Antibody design against a Burkholderia multiubiquitin domain-containing protein

The target was a multiubiquitin domain-containing protein from the Burkholderia cepacia complex, and the sequence used may represent one domain of it. The site lay mostly on its strands and extended onto nearby loops.

Target sequence: MNQTGTEAAETLRPEQHKVYVNTEEKIVEGKFLAFQEVVKLAFPDGPFGDRIVYSVLYHYEHETQEYTLDKGQKVEVRNGMVFDVDNADRS

Starting antibody Fv, with heavy and light variable domains: VH: EVQLVQSGAEVKKPGESLKISCKGSGYTFTKFYIGWVRQMPGKGLEWMGIIYTFISYARYSPSFQGQVTISADKSISTAYLQWSSLKASDTAMYYCARRQGFSGRRLFWGQGTLVTVSS VL: DIQMTQSPSSLSASVGDRVTITCRASQSINNRLNWYQQKPGKAPKLLIYAASNLQSGVPSRFSGSGSGTDFTLTISSLQPEDFATYYCQQSNNLPYTFGQGTKVEVK

Structure prediction before any mutation:
């Protein structure tokens, strides 16, 4: 019997996905994540703007290929995706 | 100060089990990945696998899949490399390396653990 | 698996020489390439990450260039402490394979 509260904290609705952004677990909704949404998940307080350069790398849970998510693009969300977001202008 | 301190040198016989460790300090262990690298005597570096410390999930090079187990205990900031049955060909230096993400930025190496397997 | 091929396997050089080491990937790895230095009995040390970014604390005589499949590590004026073995490593695709190494020896 499913017991609300005991296991529900880890249970996802069909439209929700569990991903990892800079090692932090995030619960996201929808089929896609845009570049800027991933950056905001990693750096909620920014900095943001057209002059700010971020790199977004990701892979799907069981795949070996590393991918780049470029500005202006979006990626199909799947459970277990791992994102690594870096600000190239930070030295 | 970031440190990765590996367990001491091991002298073993074929067929014995072994678990070597890599303890991280000076940083938040679950914010970085830990990779393992083999270097056989006189040879180059071979990538063995990596563990996502934050979820204790390991990925392996095909050459090492099923040959070793990579694990972590995040309560003590330690990653492990383990053999259930050593072979003489396992004689090598074994390094752990801390990685931030997949680009390798802020990478830091442990000092190495020499494993000698001989009859 | 992505194969990484370094050239040369070894070289002899004198202090003050310009040293160039190349690394070729069997398929495009974008800029996801690191260079390491290793001295006998020591762990490797990161020199360059993401093909061209100098790691903190590494002397500016070291530089990296390239993208795609062809990468170069350059030591502009070799110093006595630079005699070592150098490795490239790609991180575009698991497994994160290393090149076979380039040994830089005193002439």
């Amino acid at each position: 019997m499913n017991q609300t509260g005991t296991e529900a904290a880890e249970t996802l609705r069909p439209e929700q996905h569990k991903v990892y952004v800079n090692t932090e677990e995030k619960i996201v909704e929808g089929k896609f994540l845009a570049f800027q949404e991933v950056v905001k998940l990693a750096f909620p307080d920014g900095p943001f703007g057209d002059r700010i350069v971020y790199s977004v790398l990701y892979h799907y849970e069981h795949e070996t290929q590393e991918y780049t998510l470029d500005k202006g693009q979006k990626v199909e969300v799947r459970n277990g995706m791992v994102f690594d977001v870096d600000n190239a202008d930070r030295s | 100060e970031v440190q990765l301190v590996q367990s001491g040198a091991e002298v073993k016989k074929p067929g014995e089990s072994l678990k070597i460790s890599c303890k991280g300090s000076g940083y938040t262990f679950t914010k970085f990945y830990i990779g393992w690298v083999r270097q056989m005597p006189g040879k180059g570096l071979e990538w063995m696998g990596i563990i996502y410390t934050f979820i204790s999930y390991a990925r392996y090079s095909p050459s090492f899949q099923g040959q070793v187990t990579i694990s972590a205990d995040k309560s003590i900031s330690t990653a492990y490399l383990q053999w259930s049955s050593l072979k003489a060909s396992d004689t090598a230096m074994y390094y752990c390396a801390r990685r931030q993400g997949f680009s390798g930025r802020r990478l830091f190496w442990g000092q190495g653990t020499l494993v000698t397997v001989s009859s | 698996d992505i194969q990484m091929t370094q050239s040369p396997s070894s070289l002899s050089a004198s202090v003050g020489d310009r040293v160039t080491i190349t690394c070729r990937a069997s398929q495009s790895i974008n800029n996801r390439l690191n260079w390491y230095q290793q001295k006998p009995g020591k762990a490797p040390k990161l020199l360059i990450y993401a093909a061209s970014n100098l790691q903190s604390g590494v002397p500016s005589r070291f530089s990296g260039s390239g993208s795609g499949t062809d990468f170069t590590l350059t030591i502009s004026s070799l110093q006595p402490e630079d005699f070592a073995t150098y490795y490239c490593q790609q991180s575009n695709n698991l497994p994160y394979t290393f090149g076979q190494g380039t040994k830089v020896e005193v002439k």

All structures and outcomes here were predicted by computer, and none was checked by experiment. Numbering runs sequentially along each chain and follows no antibody scheme. Binder residues are labelled heavy or light, and all others belong to the target.

In the starting design, heavy Y52, F54 and I55 of CDR-H2 together covered target Y20, T23, H59 and V82, while heavy F102 of CDR-H3 lay against target H59, E66, V82 and D84. Heavy K31 and R105 formed salt bridges with target E24 and D86, respectively. Heavy Y33 hydrogen-bonded to target D84, and the light chain met target T64, E66 and T68. This design was the first baseline, meaning the best design so far, from which a mutant was made and against which it was judged.

1. The first mutant combined heavy R105K in CDR-H3 with light L94S in CDR-L3, and it ranked far better than the start. The lysine kept the salt bridge to target D86 and also packed against that residue. Light L94 had rested on target T64 and shared a backbone hydrogen bond with it, whereas the smaller serine only grazed target E66. Elsewhere, heavy R59 gained a salt bridge to E66. Better pairing with the target's acidic side chains may explain the gain, though neither replacement was tested alone. Both were carried into the new baseline.

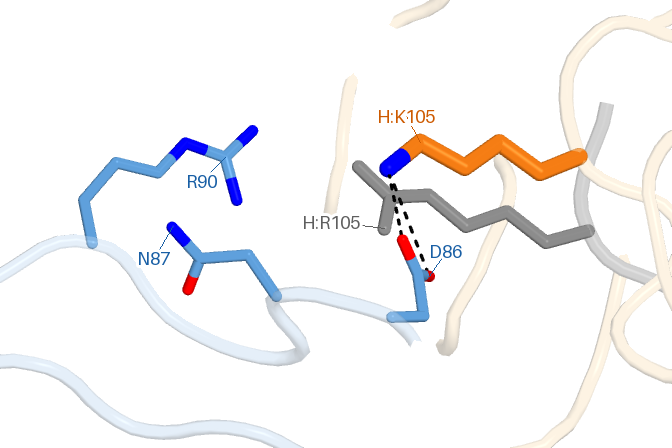
Heavy R105K is shown beside target D86, N87 and R90, with the old side chain gray, the new one orange and the target's residues blue. Dashes in these pictures mark polar contacts in a single prediction; the description keeps to bonds found in a majority of the models.

2. With light N53S in CDR-L2 and light S94F in CDR-L3, predicted binding was far weaker. Light position 53 had no lasting contact before or after. The phenylalanine made a backbone hydrogen bond to target E66, but the binder shifted on the target. Heavy F102 left target L57 and met N22, heavy R59 packed against target H59, and heavy R99 gained a salt bridge to target D84. The bulky ring may have forced a less favorable placement despite these new contacts. The baseline stayed as it was.

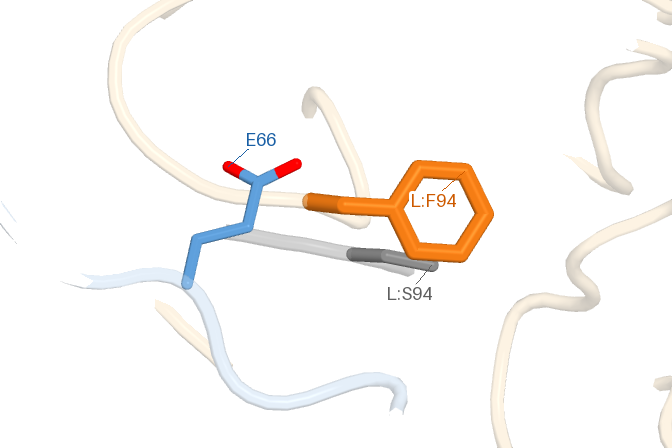
Light S94F is shown with target E66.

3. Heavy T30A and F32V in CDR-H1, together with heavy Y57T in CDR-H2, scored far below the baseline and were dropped. Heavy T30 had made a backbone hydrogen bond to target T23, which disappeared with alanine, while heavy position 32 only brushed T23 in either form. Heavy Y57 had lain against target H62, and the shorter threonine held no contact. Either loss could have contributed. Since alanine has the same backbone atoms as threonine, the missing hydrogen bond suggested a small change in how the loop sat.

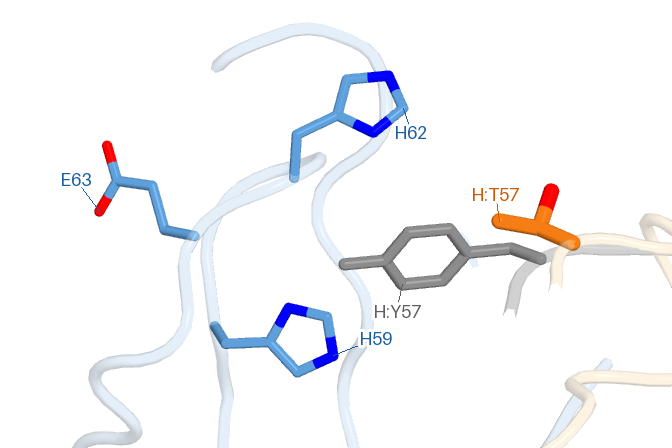
Heavy Y57T is shown near target H59, H62 and E63.

4. Two CDR-H2 replacements, heavy Y52T and Y57W, gave a mutant that was expected to be a much weaker binder. Heavy Y52 had hydrogen-bonded to target H59 and packed against H59 and V82, and threonine did none of this. The tryptophan spread beyond target H62 to H59 and E63. Heavy S103 gained a hydrogen bond to target D86, while heavy R59 lost one to the backbone of target T64. The broader ring probably could not make up for a tyrosine that served both a polar and a nonpolar neighbor. Neither replacement was kept.

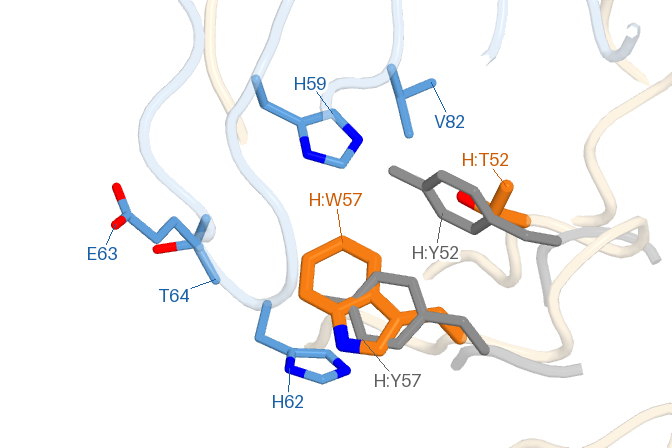
Heavy Y57W and Y52T are shown among target H59, H62, E63, T64 and V82.

5. Heavy I55L in CDR-H2 was paired with light Y49W in the framework, and the mutant ranked far worse. Leucine packed against target Y20 as isoleucine had, and light position 49 made no persistent contact with either ring. The binder nevertheless moved. Heavy Y52 lost its hydrogen bond to target H59 as heavy Y57 gained one, and heavy Y33 and F54 picked up packing against target D84 and V82, respectively. Even these chemically conservative replacements apparently disturbed the fit, although the contacts did not reveal which was responsible. The baseline was unchanged.

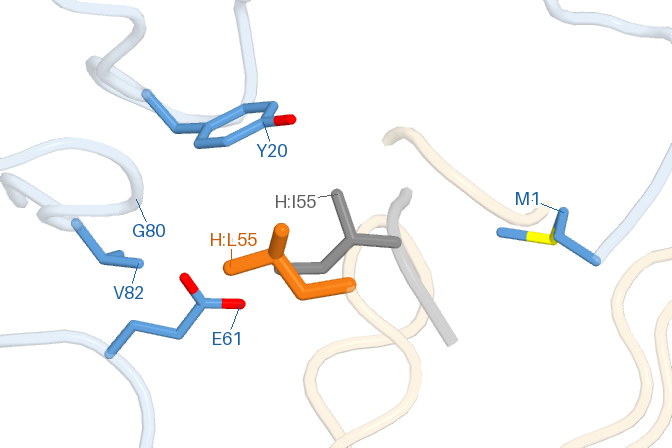
Heavy I55L is shown with target residues including Y20 and V82.

6. Light R32L in CDR-L1 and light N92Y in CDR-L3 made predicted binding far weaker, and both were discarded. In the baseline, the arginine lay against target L57 and the asparagine made only glancing contact with target E66. The mutant could not be placed reliably, so its new contacts were unknown. Losing a long, positive side chain near an acidic surface was one plausible cause, and crowding by the tyrosine was another.

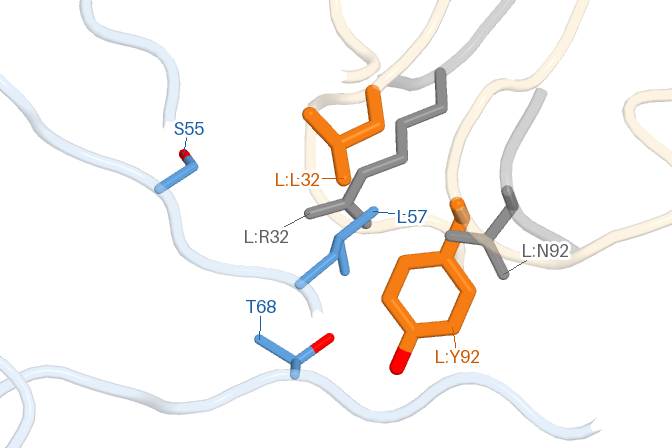
Light R32L and N92Y are shown with target S55, L57 and T68.

7. The mutant with heavy I55T and Y57F, both in CDR-H2, scored far below the baseline. Threonine still touched target Y20, and phenylalanine still rested on target H62. Heavy Y33 even added packing against target D84, and heavy R59 added a hydrogen bond to target H59 and packing against T64. The contacts did not explain the drop, and neither replacement was retained.

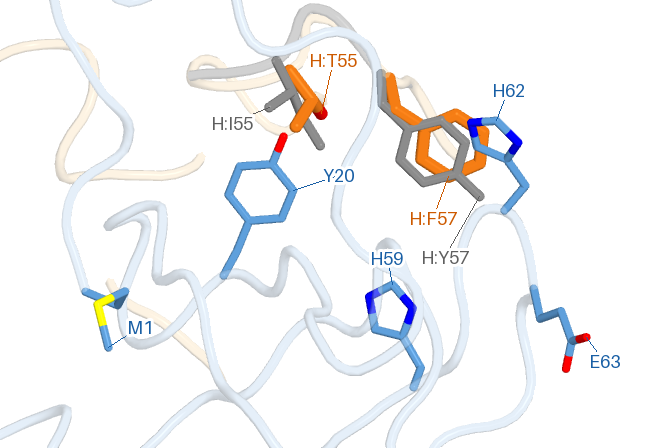
Heavy Y57F and I55T are shown near target Y20, H59, H62 and E63.

8. Heavy K31N in CDR-H1, heavy F102L in CDR-H3 and light R32L in CDR-L1 together ranked far worse, leaving the baseline in place. Heavy K31 had only skimmed target T23 and E24. Heavy F102, however, had covered target L57, H59, V82 and D84 and made a backbone hydrogen bond to D84, and light R32 had also leaned on L57. No dependable structure of the complex emerged. The smaller side chains may have covered the strands poorly, and the loss of positive charge may have added to the cost.

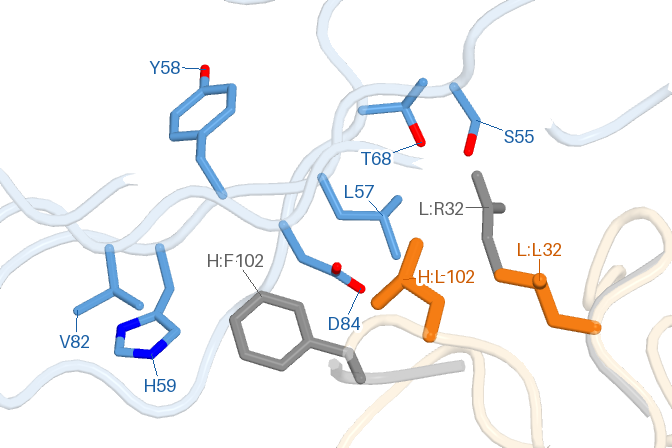
Heavy F102L and light R32L are shown near target L57, H59, T68, V82 and D84, with the mutant laid onto the baseline's pose.

9. A mutant carrying heavy Y57D in CDR-H2, light N30S in CDR-L1 and light S94G in CDR-L3 was expected to be a far weaker binder. Its position on the target was uncertain. The tyrosine had packed against target H62, while light N30 and S94 had only brushed target T68 and E66, respectively. Aspartate removed a ring and may have been repelled by target E63 nearby, and glycine may have loosened its loop. None of the three was carried forward.

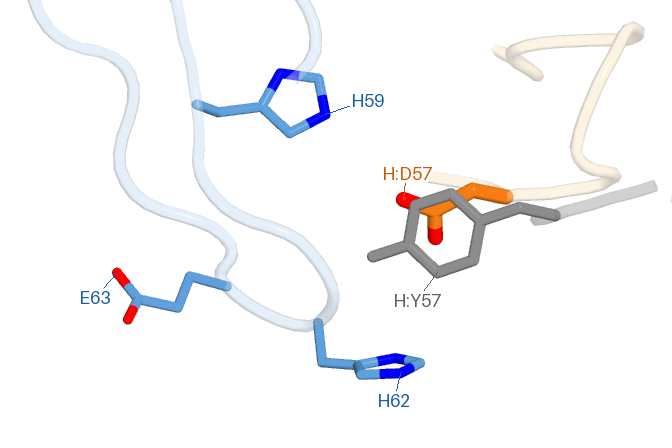
Heavy Y57D is shown beside target H59, H62 and E63.

10. Heavy S56Y in CDR-H2, with light S94K and Y96G in CDR-L3, scored above the baseline. Heavy position 56 made no stable contact in either form. Glycine gave up the hydrogen bond and packing between light Y96 and target E66, but light K94 formed salt bridges with both target E66 and D84, plus a backbone hydrogen bond to E66. Heavy K31 and Y33 gained packing against target E24 and D84, respectively, and heavy R59 traded its hydrogen bond to the target T64 backbone for packing. A positive charge between two carboxylates was a likely source of the gain, perhaps with glycine making room, but its effect was not isolated. All three replacements entered the new baseline.

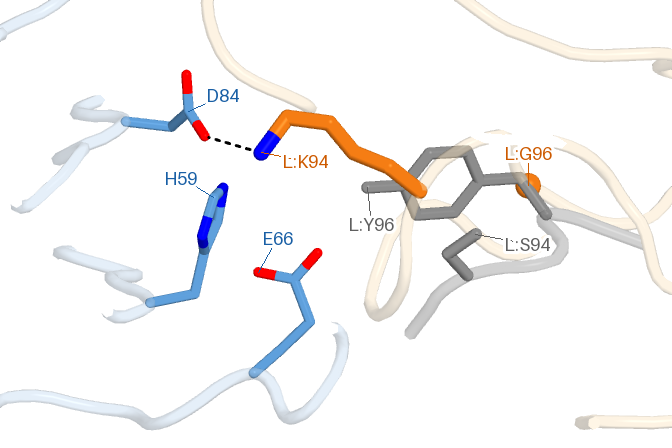
Light S94K and Y96G are shown with target H59, E66 and D84, with the previous binder laid onto the mutant's pose.

11. Predicted binding was far weaker with heavy Y33M in CDR-H1, heavy S103D in CDR-H3 and light R32E in CDR-L1. In the baseline, heavy Y33 packed against target T23 and D84 and hydrogen-bonded to D84, heavy S103 packed against and hydrogen-bonded to target D86, and light R32 touched target L57 and hydrogen-bonded to T68. The mutant had no trustworthy placement. Its new carboxylates were probably repelled by the acidic site, and methionine lacked the tyrosine's hydroxyl. The baseline stood.

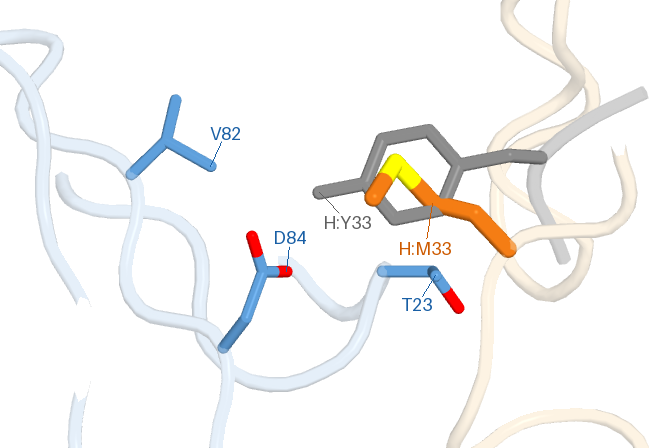
Heavy Y33M is shown with target T23, V82 and D84.

12. Heavy Y52R in CDR-H2, with heavy G101S and R106K in CDR-H3, ranked far worse and was set aside. The tyrosine had packed against target H59 and V82 and hydrogen-bonded to H59. The glycine had lightly touched target N22, D84, V85 and D86, and heavy R106 had grazed target F43. The mutant complex was too uncertain to read. Loss of the ring or crowding at the glycine could have been responsible, and extra positive charge was evidently not enough to help.

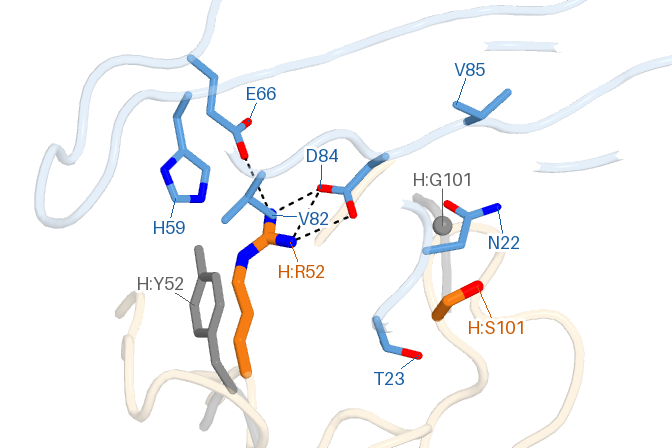
Heavy Y52R and G101S are shown among target residues including N22, H59, V82 and D84.

13. Within CDR-H3, heavy G101F and S103I scored far below the baseline. The new ring packed against target N22, T23 and D84. Isoleucine kept the backbone hydrogen bond to target D86 but lost the serine's side-chain bond and packing there. The binder changed position, with heavy F102 leaving target S55 and L57 and meeting F43, and heavy R59 losing its bond to the backbone of target E63. Bulk in place of glycine probably pushed the loop out of its seat. Neither replacement was kept.

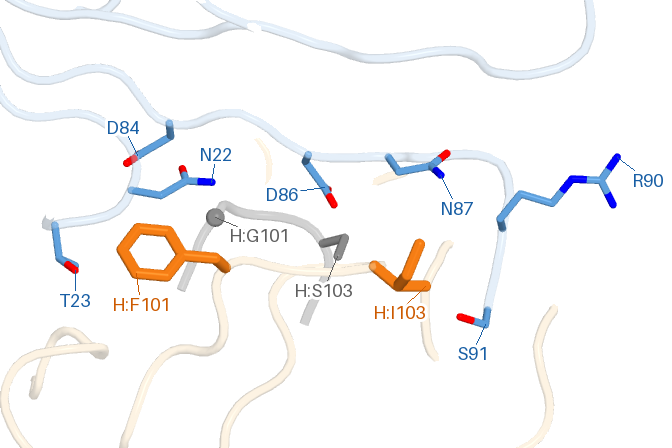
Heavy G101F and S103I are shown near target N22, T23, D84, D86 and N87.

14. Combining heavy Y57S in CDR-H2 with heavy K105R in CDR-H3 gave a mutant expected to be a much weaker binder. The tyrosine had rested on target H62, and the lysine had hydrogen-bonded to the backbone and side chain of target N87. No reliable arrangement was found for the mutant. Earlier mutants lacking heavy Y57 had also fared badly, which made the serine the likelier cause without proving it. The baseline did not change.

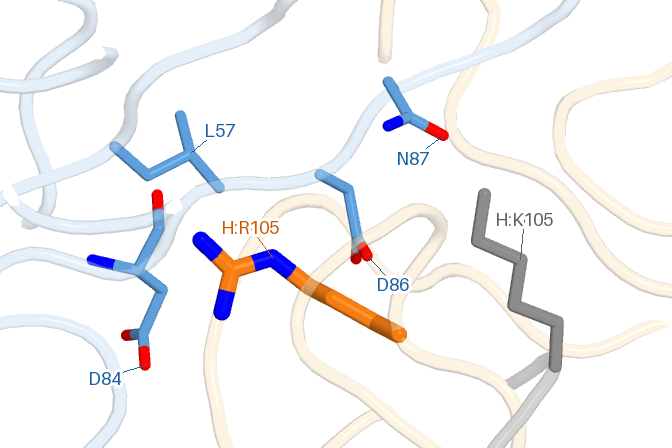
Heavy K105R is shown near target L57, D84, D86 and N87, with the mutant laid onto the baseline's pose.

15. Heavy F102P in CDR-H3 and light G96Y in CDR-L3 ranked worse and were not adopted. Proline touched the same target residues as phenylalanine, namely S55, L57, D84, V85 and D86, but lost the backbone hydrogen bond to D86. The restored light Y96 again packed against and hydrogen-bonded to target E66. Farther away, heavy K31 lost its contacts with target T23 and E24, and heavy Y52 lost its hydrogen bond to target H59. These scattered losses may have outweighed what the tyrosine recovered.

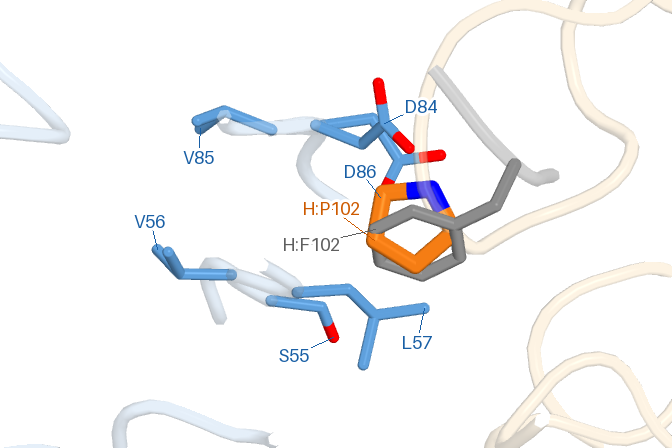
Heavy F102P is shown against target S55, V56, L57, D84, V85 and D86.

16. With heavy Q100N and K105R, both in CDR-H3, predicted binding was stronger. Glutamine had packed against target N22, whereas the shorter asparagine hydrogen-bonded to target D86. Arginine preserved the lysine's hydrogen bonds to target N87 and added a salt bridge to D86. Heavy F102 and S103 lost their backbone hydrogen bonds to D86, and heavy K31 lost its packing against target E24. The new side-chain bonds to D86 seemed to be a favorable trade, and both replacements were kept. Because heavy K105R had also appeared in mutant 14, and its reverse in mutant 1, arginine could not be called better than lysine in general.

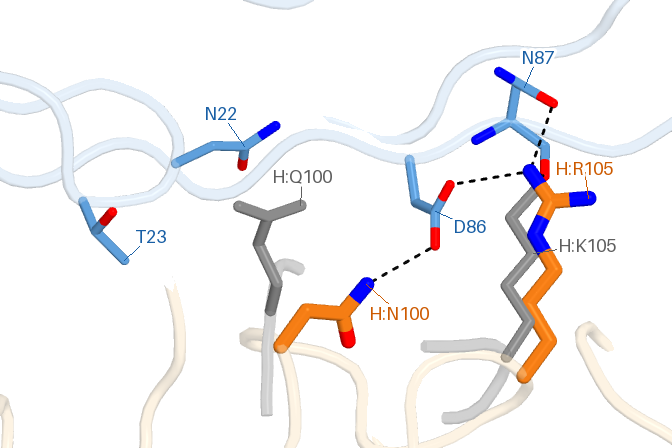
Heavy K105R and Q100N are shown with target N22, T23, D86 and N87.

Mutant 16 was the best design overall. It ranked far better than the start, and its interface was predicted with confidence. It differed from the start by heavy S56Y and Q100N and light L94K and Y96G, since heavy position 105 had returned to arginine.

Final sequence: VH: EVQLVQSGAEVKKPGESLKISCKGSGYTFTKFYIGWVRQMPGKGLEWMGIIYTFIYYARYSPSFQGQVTISADKSISTAYLQWSSLKASDTAMYYCARRNGFSGRRLFWGQGTLVTVSS VL: DIQMTQSPSSLSASVGDRVTITCRASQSINNRLNWYQQKPGKAPKLLIYAASNLQSGVPSRFSGSGSGTDFTLTISSLQPEDFATYYCQQSNNKPGTFGQGTKVEVK

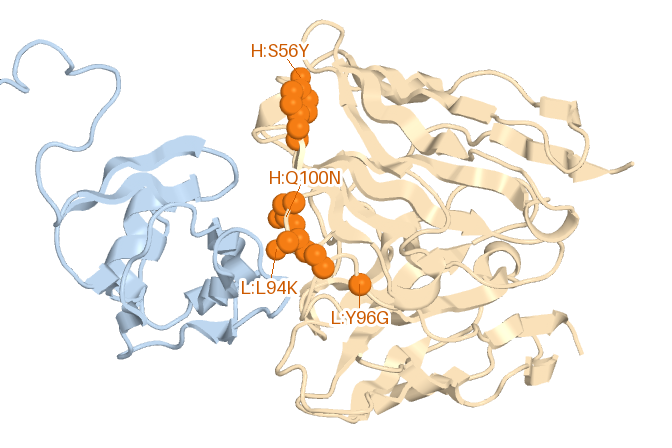
The whole final complex is shown with the target pale blue, the binder pale orange and the side chains that differ from the start as orange spheres.

Every mutant carried several replacements, so the preferences at single positions remained inferences. The predictions chiefly favored positive charges and hydrogen-bond donors facing the target's acidic residues. These were lysine at light 94 between target E66 and D84, accompanied by glycine at light 96, arginine at heavy 59 by E66, tyrosine at heavy 33 by D84, and lysine at heavy 31 by target E24. Around target D86 and N87, the best design used asparagine at heavy 100 and arginines at heavy 105 and 106, though lysine also served at heavy 105.

For packing, the predictions favored tyrosine at heavy 52 against target H59 and V82, hydrophobic heavy F54 and I55 over target Y20, phenylalanine at heavy 102 across the strands, and arginine at light 32 by target L57 and T68. They also favored keeping heavy Y57. Every mutant that replaced it ranked far worse, although it was not among the final design's main contacts.

The predictions went against mutants that added acidic side chains near this site, put bulky rings at heavy 101 or light 94, or removed the rings at heavy 33, 52 or 102. They favored adding complementary polar contacts while preserving the binder's placement, since every mutant that shifted it scored far below its baseline, whatever contacts it gained.